Biochemist: Which surface of the target does this binder cover? The target is PqqD, the peptide chaperone of pyrroloquinoline quinone biosynthesis, from Pseudomonadota.

Its sequence is: MKNTSVTLHSVPRLKPHMRLRLDKVRNVWSIQAPEKMFVLDAPSHAIASRCTGETTVERIVEELHSIFSGADRDTIAEDVISQLQDFVDKGVVEI

The starting minibinder, 91 residues long, is: QEVILKYPPAENVTEVDAADPVKDENGIVTLYVMVFYIDKNGEEKRKQAEIKIKDGEVISIKISDPGAMEAKVEVNGDIITVYITFLNLNQ

Structure prediction before any mutation:
Amino acid sequence: MKNTSVTLHSVPRLKPHMRLRLDKVRNVWSIQAPEKMFVLDAPSHAIASRCTGETTVERIVEELHSIFSGADRDTIAEDVISQLQDFVDKGVVEI
Amino acid sequence: QEVILKYPPAENVTEVDAADPVKDENGIVTLYVMVFYIDKNGEEKRKQAEIKIKDGEVISIKISDPGAMEAKVEVNGDIITVYITFLNLNQ
């Protein structure tokens, strides 16, 4: 259903039962959900860690662009929105 | 609400963690407790307890692997205490 689409004005938040966790043996981040877990690469972790319910997608894009300054801002925005939409579709983030 | 976790030491258990309890529109509080451990192959695995509470009373405890662990829960006002017993995590 498209009425849950992520936009630059969305304020994403990890759903209440989700936990970001570092596997210290393998040094890999994941989202731990009640029934499953989702392994995160560095960009996905950077996005997930900012899903606090206090930061707009636009602000997340600005923060990540400052970190990944060699990448085009519009490309970062597309990637952030795409990743957040995936998190929403998987039921781990709400907007 | 506050969650207290009580469990015995176990060599292969790396962490026991609880997500924050969430109350739904029907007054049911759901809490997840996760146990992380190293299996016989050296790989980290997890087991889970799902606990539901209504009106200060435990209405269900679901363990992802009942042969591996047990959970008992006490509710005293705003404090939820979860007691975990490890049975067999290295299967």
């Amino acid at each position: 259903m498209k009425n849950t689409s992520v936009t630059l004005h969305s304020v994403p938040r990890l759903k209440p039962h989700m936990r970001l966790r570092l596997d210290k043996v393998r040094n890999v981040w994941s989202i731990q959900a009640p029934e499953k877990m989702f392994v995160l690469d560095a960009p996905s972790h950077a996005i997930a860690s900012r899903c606090t319910g206090e930061t707009t997608v636009e602000r997340i894009v600005e923060e990540l662009h400052s970190i990944f300054s060699g990448a085009d801002r519009d490309t970062i925005a597309e990637d952030v929105i795409s990743q957040l939409q995936d998190f929403v579709d998987k039921g781990v983030v709400e907007i | 609400q506050e969650v207290i976790l009580k469990y015995p030491p176990a060599e292969n258990v790396t962490e026991v963690d609880a997500a924050d309890p969430v109350k739904d529109e029907n007054g049911i509080v759901t809490l997840y407790v996760m146990v992380f451990y190293i299996d016989k192959n050296g790989e980290e695995k997890r087991k889970q307890a799902e606990i539901k509470i209504k009106d200060g009373e435990v209405i269900s405890i679901k363990i992802s692997d009942p042969g591996a662990m047990e959970a008992k829960v006490e509710v005293n006002g705003d404090i939820i205490t979860v007691y975990i017993t490890f049975l067999n995590l290295n299967q």

Structural biologist: It covers a patch of strands and loops. The target's strands present R19, R21 and Q32, and its loops present P16, H17 and P34. The binder meets them with its own strands, pairing acidic side chains with the arginines. The effects on binding I describe are plausible, but they and the structures are predictions, not measurements.

Biochemist: Is binding preserved in the mutant with M34Y and P66K?

Structural biologist: Preserved and improved, by prediction, so both swaps enter the incumbent, our best design so far. The binder's M34 only grazes the target's R19 and Q32. Tyrosine rests against R19 and A33 and hydrogen-bonds to the target's H17 backbone, although the binder's T30 loses its bond to H17. Loop position 66 makes no lasting contact either way, so tyrosine is the likelier cause.

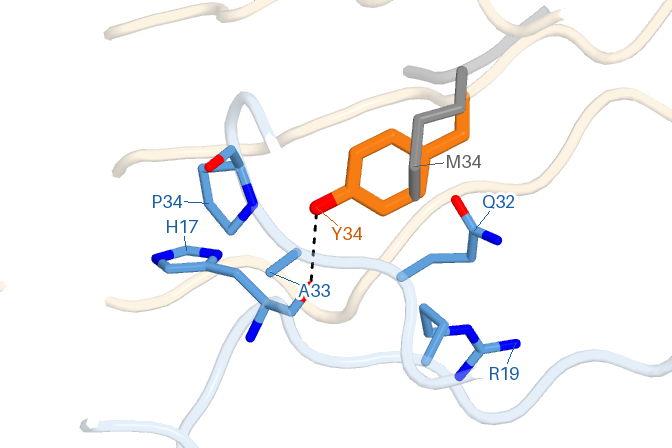
M34Y, with the old side chain gray, the new one orange, and target residues including H17, R19 and A33 blue. In every panel, a dashed line is a polar contact in that particular model; a bond that most other predictions lack is treated as absent in the text.

Biochemist: How does E15D alter the way the binder recognises the target?

Structural biologist: Predicted recognition is about unchanged, and the incumbent stays. The shorter acid on the binder's second strand keeps the salt bridge to the target's R21, so either length seems to serve. A new bridge from the binder's E43 to the target's R26 brings no evident gain.

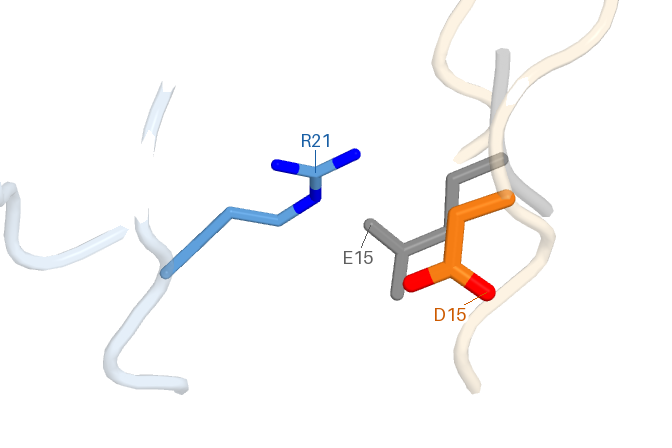
E15D beside the target's R21.

Biochemist: Claim: the mutant with A19L, R46Y and Q48W binds about as well as the incumbent. True or false?

Structural biologist: False; it is predicted to bind far worse, with no reliable placement. In the incumbent, the binder's A19 touches the target's H17 and R19, while its R46 and Q48 hydrogen-bond along the target's Q32 to E35 stretch. Bulky replacements may disrupt that fit, but I can't single one out.

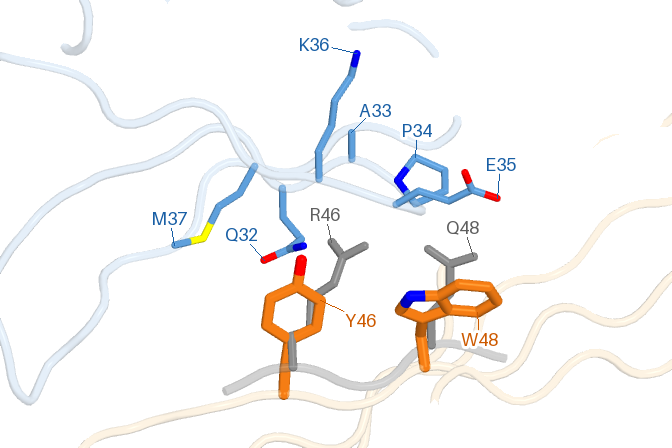
R46Y and Q48W with the target's Q32 through M37.

Biochemist: What would you expect E15Q, I38L and Q48F to do to binding strength, if anything?

Structural biologist: Probably weaken it greatly; no convincing complex emerges. E15Q removes the charge facing the target's R21, and phenylalanine cannot replace glutamine's hydrogen bonds to the target's E35. The binder's I38 only brushes the target's V25, making that swap a less obvious suspect.

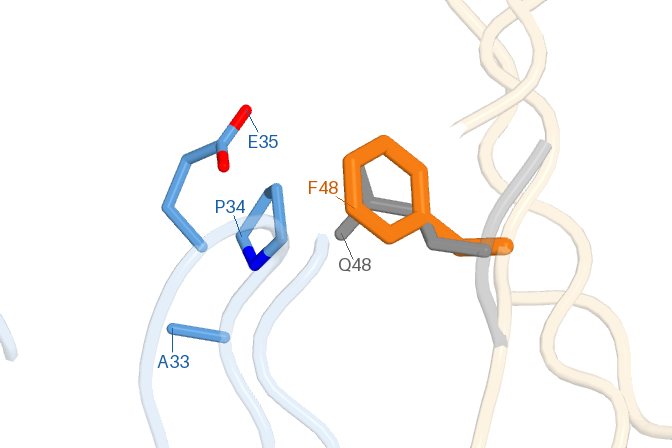
Q48F near the target's A33, P34 and E35.

Biochemist: Is binding preserved with D17P?

Structural biologist: No, predicted binding is sharply reduced, and the binder's position becomes uncertain. Its D17 forms a salt bridge with the target's R19. Proline has no charge and lacks the backbone hydrogen that strands use for pairing, so it could cost both the bridge and the local shape.

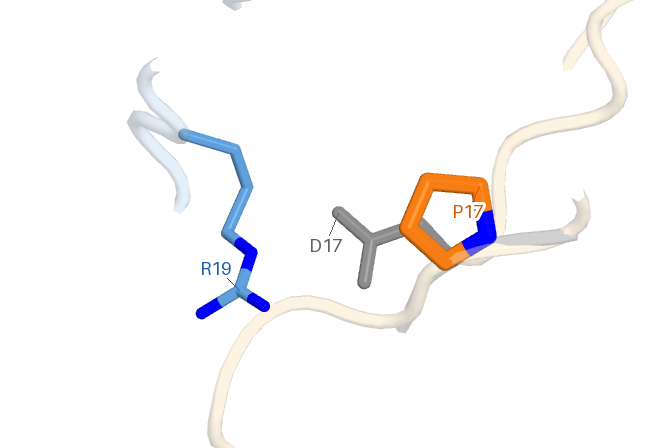
D17P, laid onto the earlier design's pose, beside the target's R19.

Biochemist: How do D17W and Q48E alter recognition?

Structural biologist: Modelled recognition worsens greatly, leaving no trustworthy pose. The target's R19 again loses its acidic partner, and Q48E would put a negative charge beside the target's E35. Either could be responsible, though both replacements of the binder's D17 fit a need for an acid there.

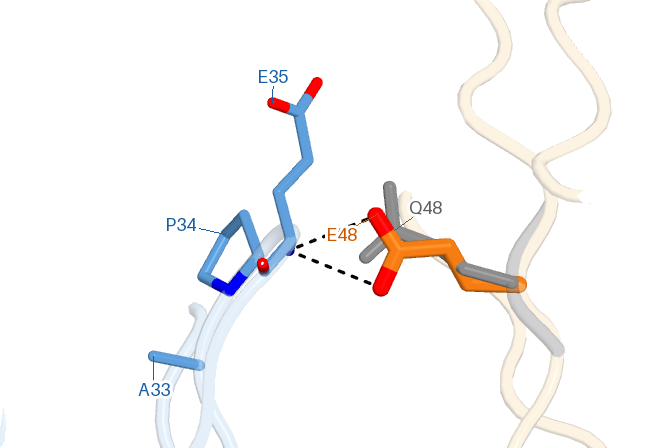
Q48E with the target's A33, P34 and E35.

Biochemist: True or false: the mutant with Y34M and N76D and the incumbent bind about equally.

Structural biologist: False; the mutant is expected to bind worse. Methionine still lies against the target's R19 but gives up the A33 contact and the bond to the H17 backbone. Binder position 76 has no steady contact before or after, which strengthens the case for tyrosine.

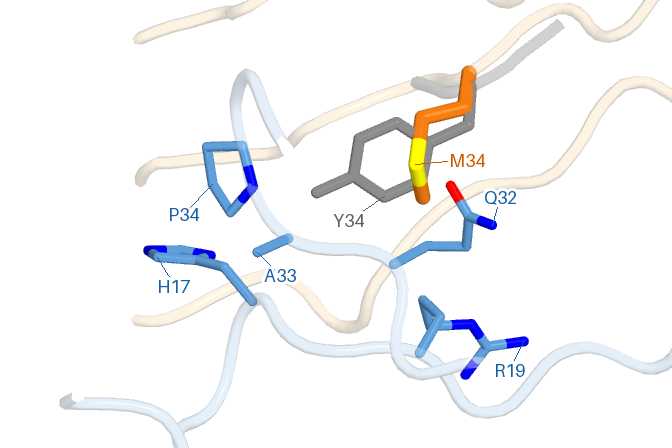
Y34M among the target's H17, R19 and A33.

Biochemist: What would you expect from E44D?

Structural biologist: Probably stronger binding, and this mutant becomes the incumbent. On the binder's fifth strand, either acid bridges to the target's R21 while sitting near the like charge of its D23. Aspartate also nestles against D23, and the binder's E43 gains a bridge to the target's R26. The shorter side chain may fit more snugly; that extra bridge also appears with E15D, without benefit.

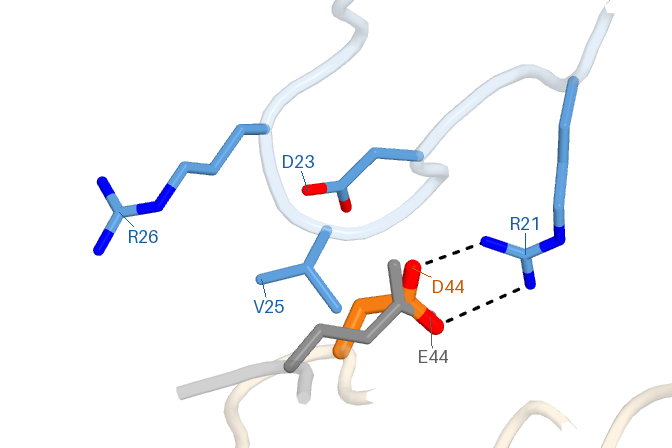
E44D with the target's R21, D23, V25 and R26.

Biochemist: Does binding survive Y34F with E43W?

Structural biologist: It is greatly reduced in the prediction. Phenylalanine keeps the packing against the target's R19 and A33 but has no hydroxyl for the H17 backbone. Tryptophan leans on the target's R26 where glutamate makes a salt bridge. Two polar links go together, so their costs can't be separated.

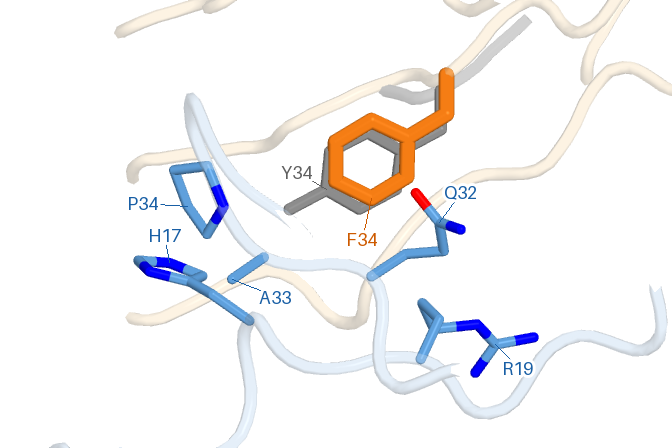
Y34F beside the target's H17, R19 and A33.

Biochemist: How do D20M and Y34N change recognition?

Structural biologist: It is predicted to worsen severely, with no dependable docking. The binder's D20, in a loop, touches the target's P16 and bonds to it backbone to backbone. Methionine could in principle keep that bond, whereas asparagine at 34 is probably too short to reproduce tyrosine's contacts.

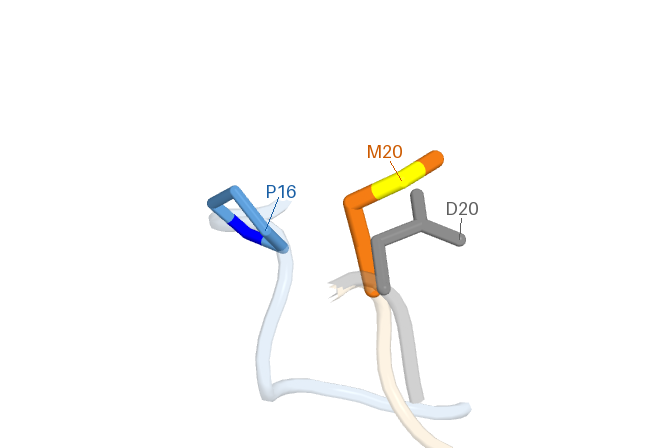
D20M, laid onto the earlier design's pose, near the target's P16.

Biochemist: Claim: T30V with D44S leaves binding about equal to the incumbent's. True or false?

Structural biologist: False; computed binding is worse. Valine touches the target's H17 much as threonine does. Serine hydrogen-bonds to the target's D23 and R26 but forfeits the R21 salt bridge, suggesting that the bridge is worth more than relief from the nearby like charge.

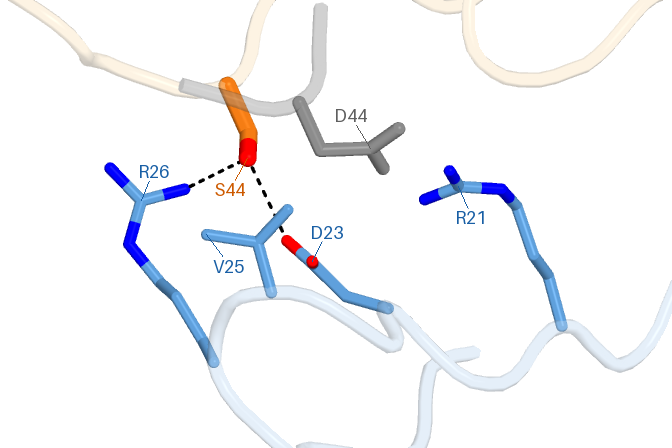
D44S among the target's R21, D23, V25 and R26.

Biochemist: What should D44E and Q48F do to binding strength?

Structural biologist: Probably weaken it a great deal; the binder finds no clear placement. D44E undoes a favorable swap, but the size of the drop suggests that Q48F also hurts, perhaps by removing the hydrogen bonds to the target's E35 and offering no polar substitute.

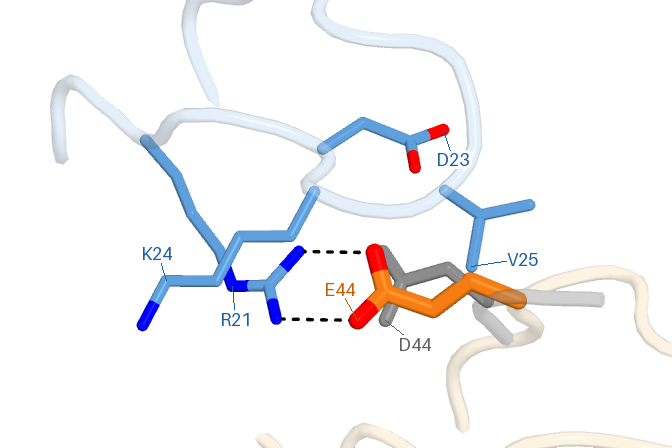
D44E near the target's R21, D23, K24 and V25.

Biochemist: Is binding preserved in the mutant with Y34I and D44E?

Structural biologist: No, it is predicted to fall steeply. Isoleucine holds none of tyrosine's contacts with the target's H17, R19 and A33. Glutamate keeps the bridge to the target's R21 but loses the D23 packing, and the binder's E43 lets go of the target's R26. A new bond from the binder's R46 to the target's K36 backbone doesn't compensate.

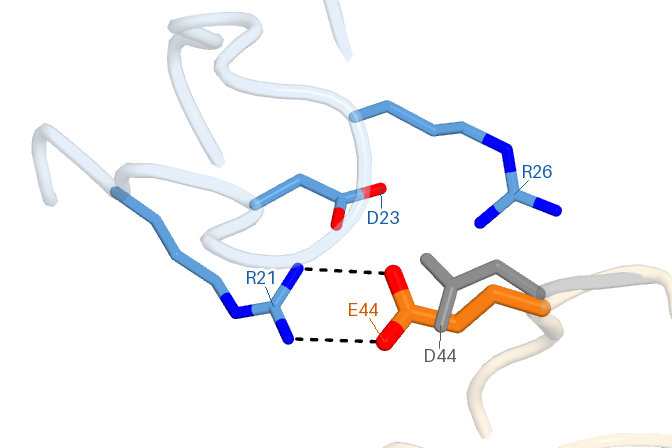
D44E, with the old binder laid onto the new pose, beside the target's R21, D23 and R26.

Biochemist: How does F36Y affect recognition?

Structural biologist: Predicted recognition is far worse, and no credible pose remains. The binder's F36, on the fourth strand, lies against the target's R21 and Q32. Tyrosine adds only a hydroxyl, so I infer that this spot lacks room or a partner for a polar group, though the contacts don't establish that.

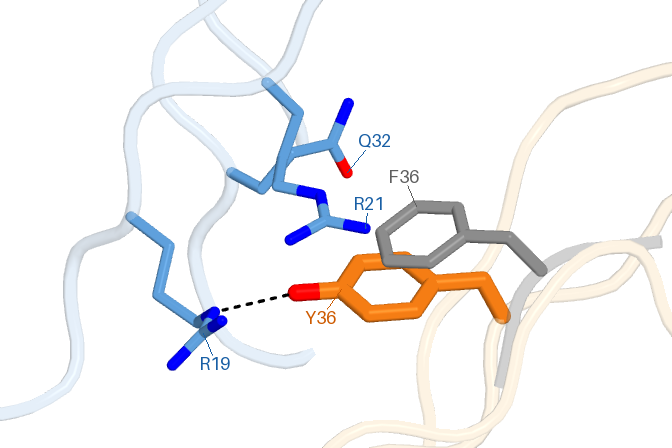
F36Y with the target's R19, R21 and Q32.

Biochemist: True or false: the mutant with E15D and F36K roughly matches the incumbent.

Structural biologist: False; modelled binding is far worse, with the arrangement unresolved. E15D alone is tolerated in an earlier incumbent, which points to F36K. Lysine would replace a nonpolar ring with a positive charge beside the target's positive R21.

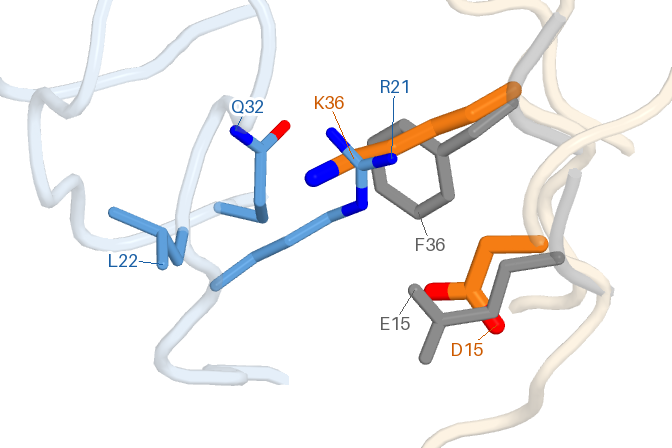
F36K and E15D, laid onto the earlier design's pose, near the target's R21, L22 and Q32.

Biochemist: What would you expect of E43D, Q48H and L87I together?

Structural biologist: Probably weaker binding. Aspartate keeps the bridge to the target's R26, and binder position 87 has no steady contact either way. Histidine trades glutamine's P34 packing and E35 bonds on the target for a bond to the P34 backbone. Yet the binder's Y34 and R46 also gain contacts with P34, and its T14 with the target's R21, so the contacts don't readily explain the loss.

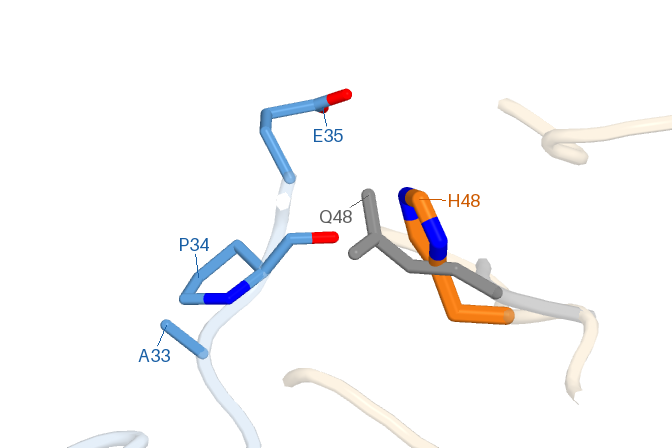
Q48H beside the target's A33, P34 and E35.

Biochemist: Is binding preserved with D20V, E43W and R46V?

Structural biologist: No, it is expected to drop heavily, and the complex is uncertain. These swaps alter the loop touching the target's P16, remove the acid facing its R26, and take away the arginine that bonds to its Q32 and A33 backbone. Lost polar links are a plausible cause, but no swap is isolated.

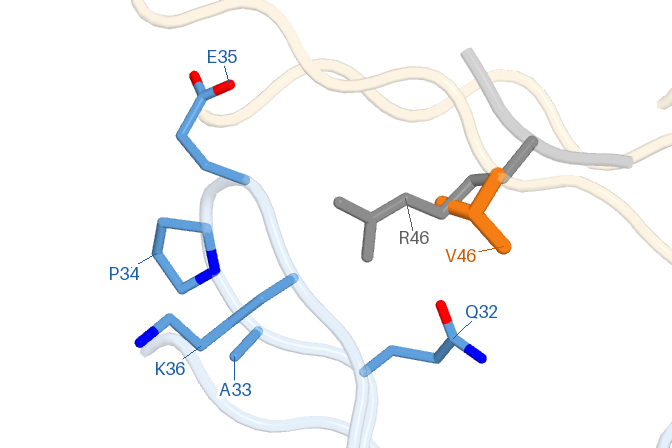
R46V, laid onto the earlier design's pose, with the target's Q32 through K36.

Biochemist: How does D20E alter recognition?

Structural biologist: It is essentially unchanged in the prediction, so the incumbent stays. Glutamate keeps both the packing and the backbone bond with the target's P16, and adds a salt bridge to its R13. Such a bridge may gain little if water competes for both charges.

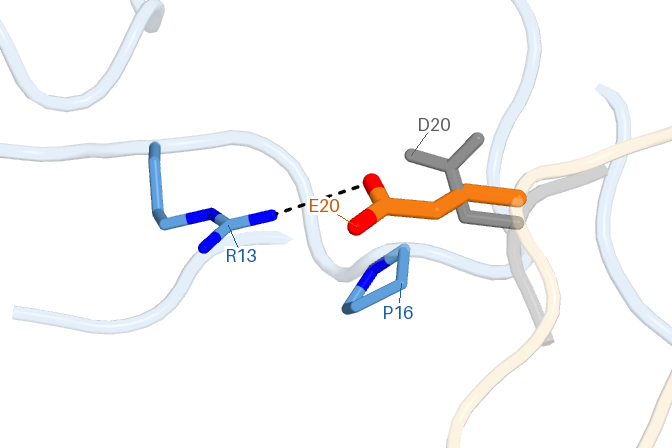
D20E with the target's R13 and P16.

Biochemist: Claim: the mutant with D20G, Q48H and K62R and the incumbent bind about equally. True or false?

Structural biologist: False; it is predicted to bind better and becomes the incumbent. Glycine loses the packing on the target's P16 but keeps the backbone bond. Histidine again leaves the target's E35 for its P34 backbone, but now R62, on the binder's sixth strand, bridges to E35, where lysine has no lasting contact. The binder's A18 and T30 gain backbone hydrogen bonds to the target's R19 and H17, and its Y34 reaches the target's P34. Arginine may cover what histidine gives up, though credit belongs to the combination.

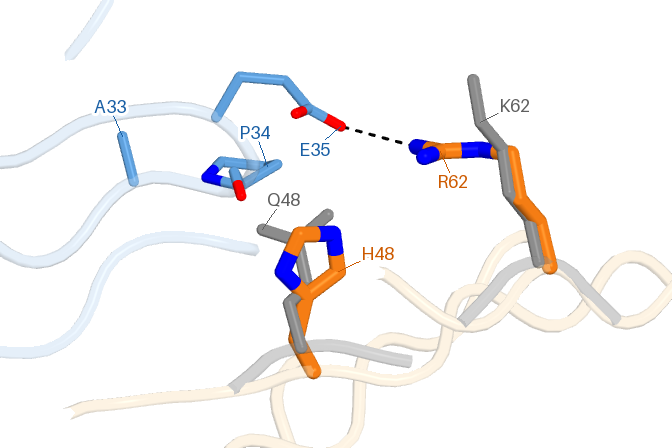
Q48H and K62R near the target's A33, P34 and E35.

Biochemist: Which design is best overall?

Structural biologist: That one, carrying D20G, M34Y, E44D, Q48H, K62R and P66K. It is predicted to bind far better than the start, with a confidently modelled interface.

Its sequence is: QEVILKYPPAENVTEVDAAGPVKDENGIVTLYVYVFYIDKNGEDKRKHAEIKIKDGEVISIRISDKGAMEAKVEVNGDIITVYITFLNLNQ

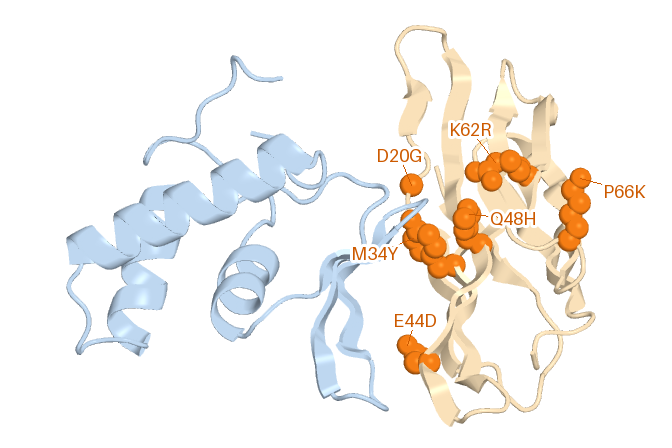
The whole final complex, target pale blue and binder pale orange, with side chains that differ from the start as orange spheres.

Biochemist: So what does this target want from a binder?

Structural biologist: The predictions favor acids facing its arginines: binder position 17 for R19, 15 and 44 for R21, and 43 for R26. Either acid serves at 15, while aspartate is preferred at 44. On the binder's fourth strand, they favor tyrosine at 34, which both packs and bonds to the target's H17 backbone, and phenylalanine at 36.

Along the target's Q32 to E35 stretch, they favor hydrogen-bond donors: the binder's R46, with either Q48, or H48 accompanied by R62 and G20. Binder position 20 seems to work mainly through its backbone.

The changes to avoid, by these predictions, are proline at 17 and a polar group at 36. With less certainty, because the swaps come in combinations, they also argue against removing the acids at 15, 43 and 44, replacing tyrosine 34, losing arginine 46, or putting an acid or a large hydrophobic ring at 48.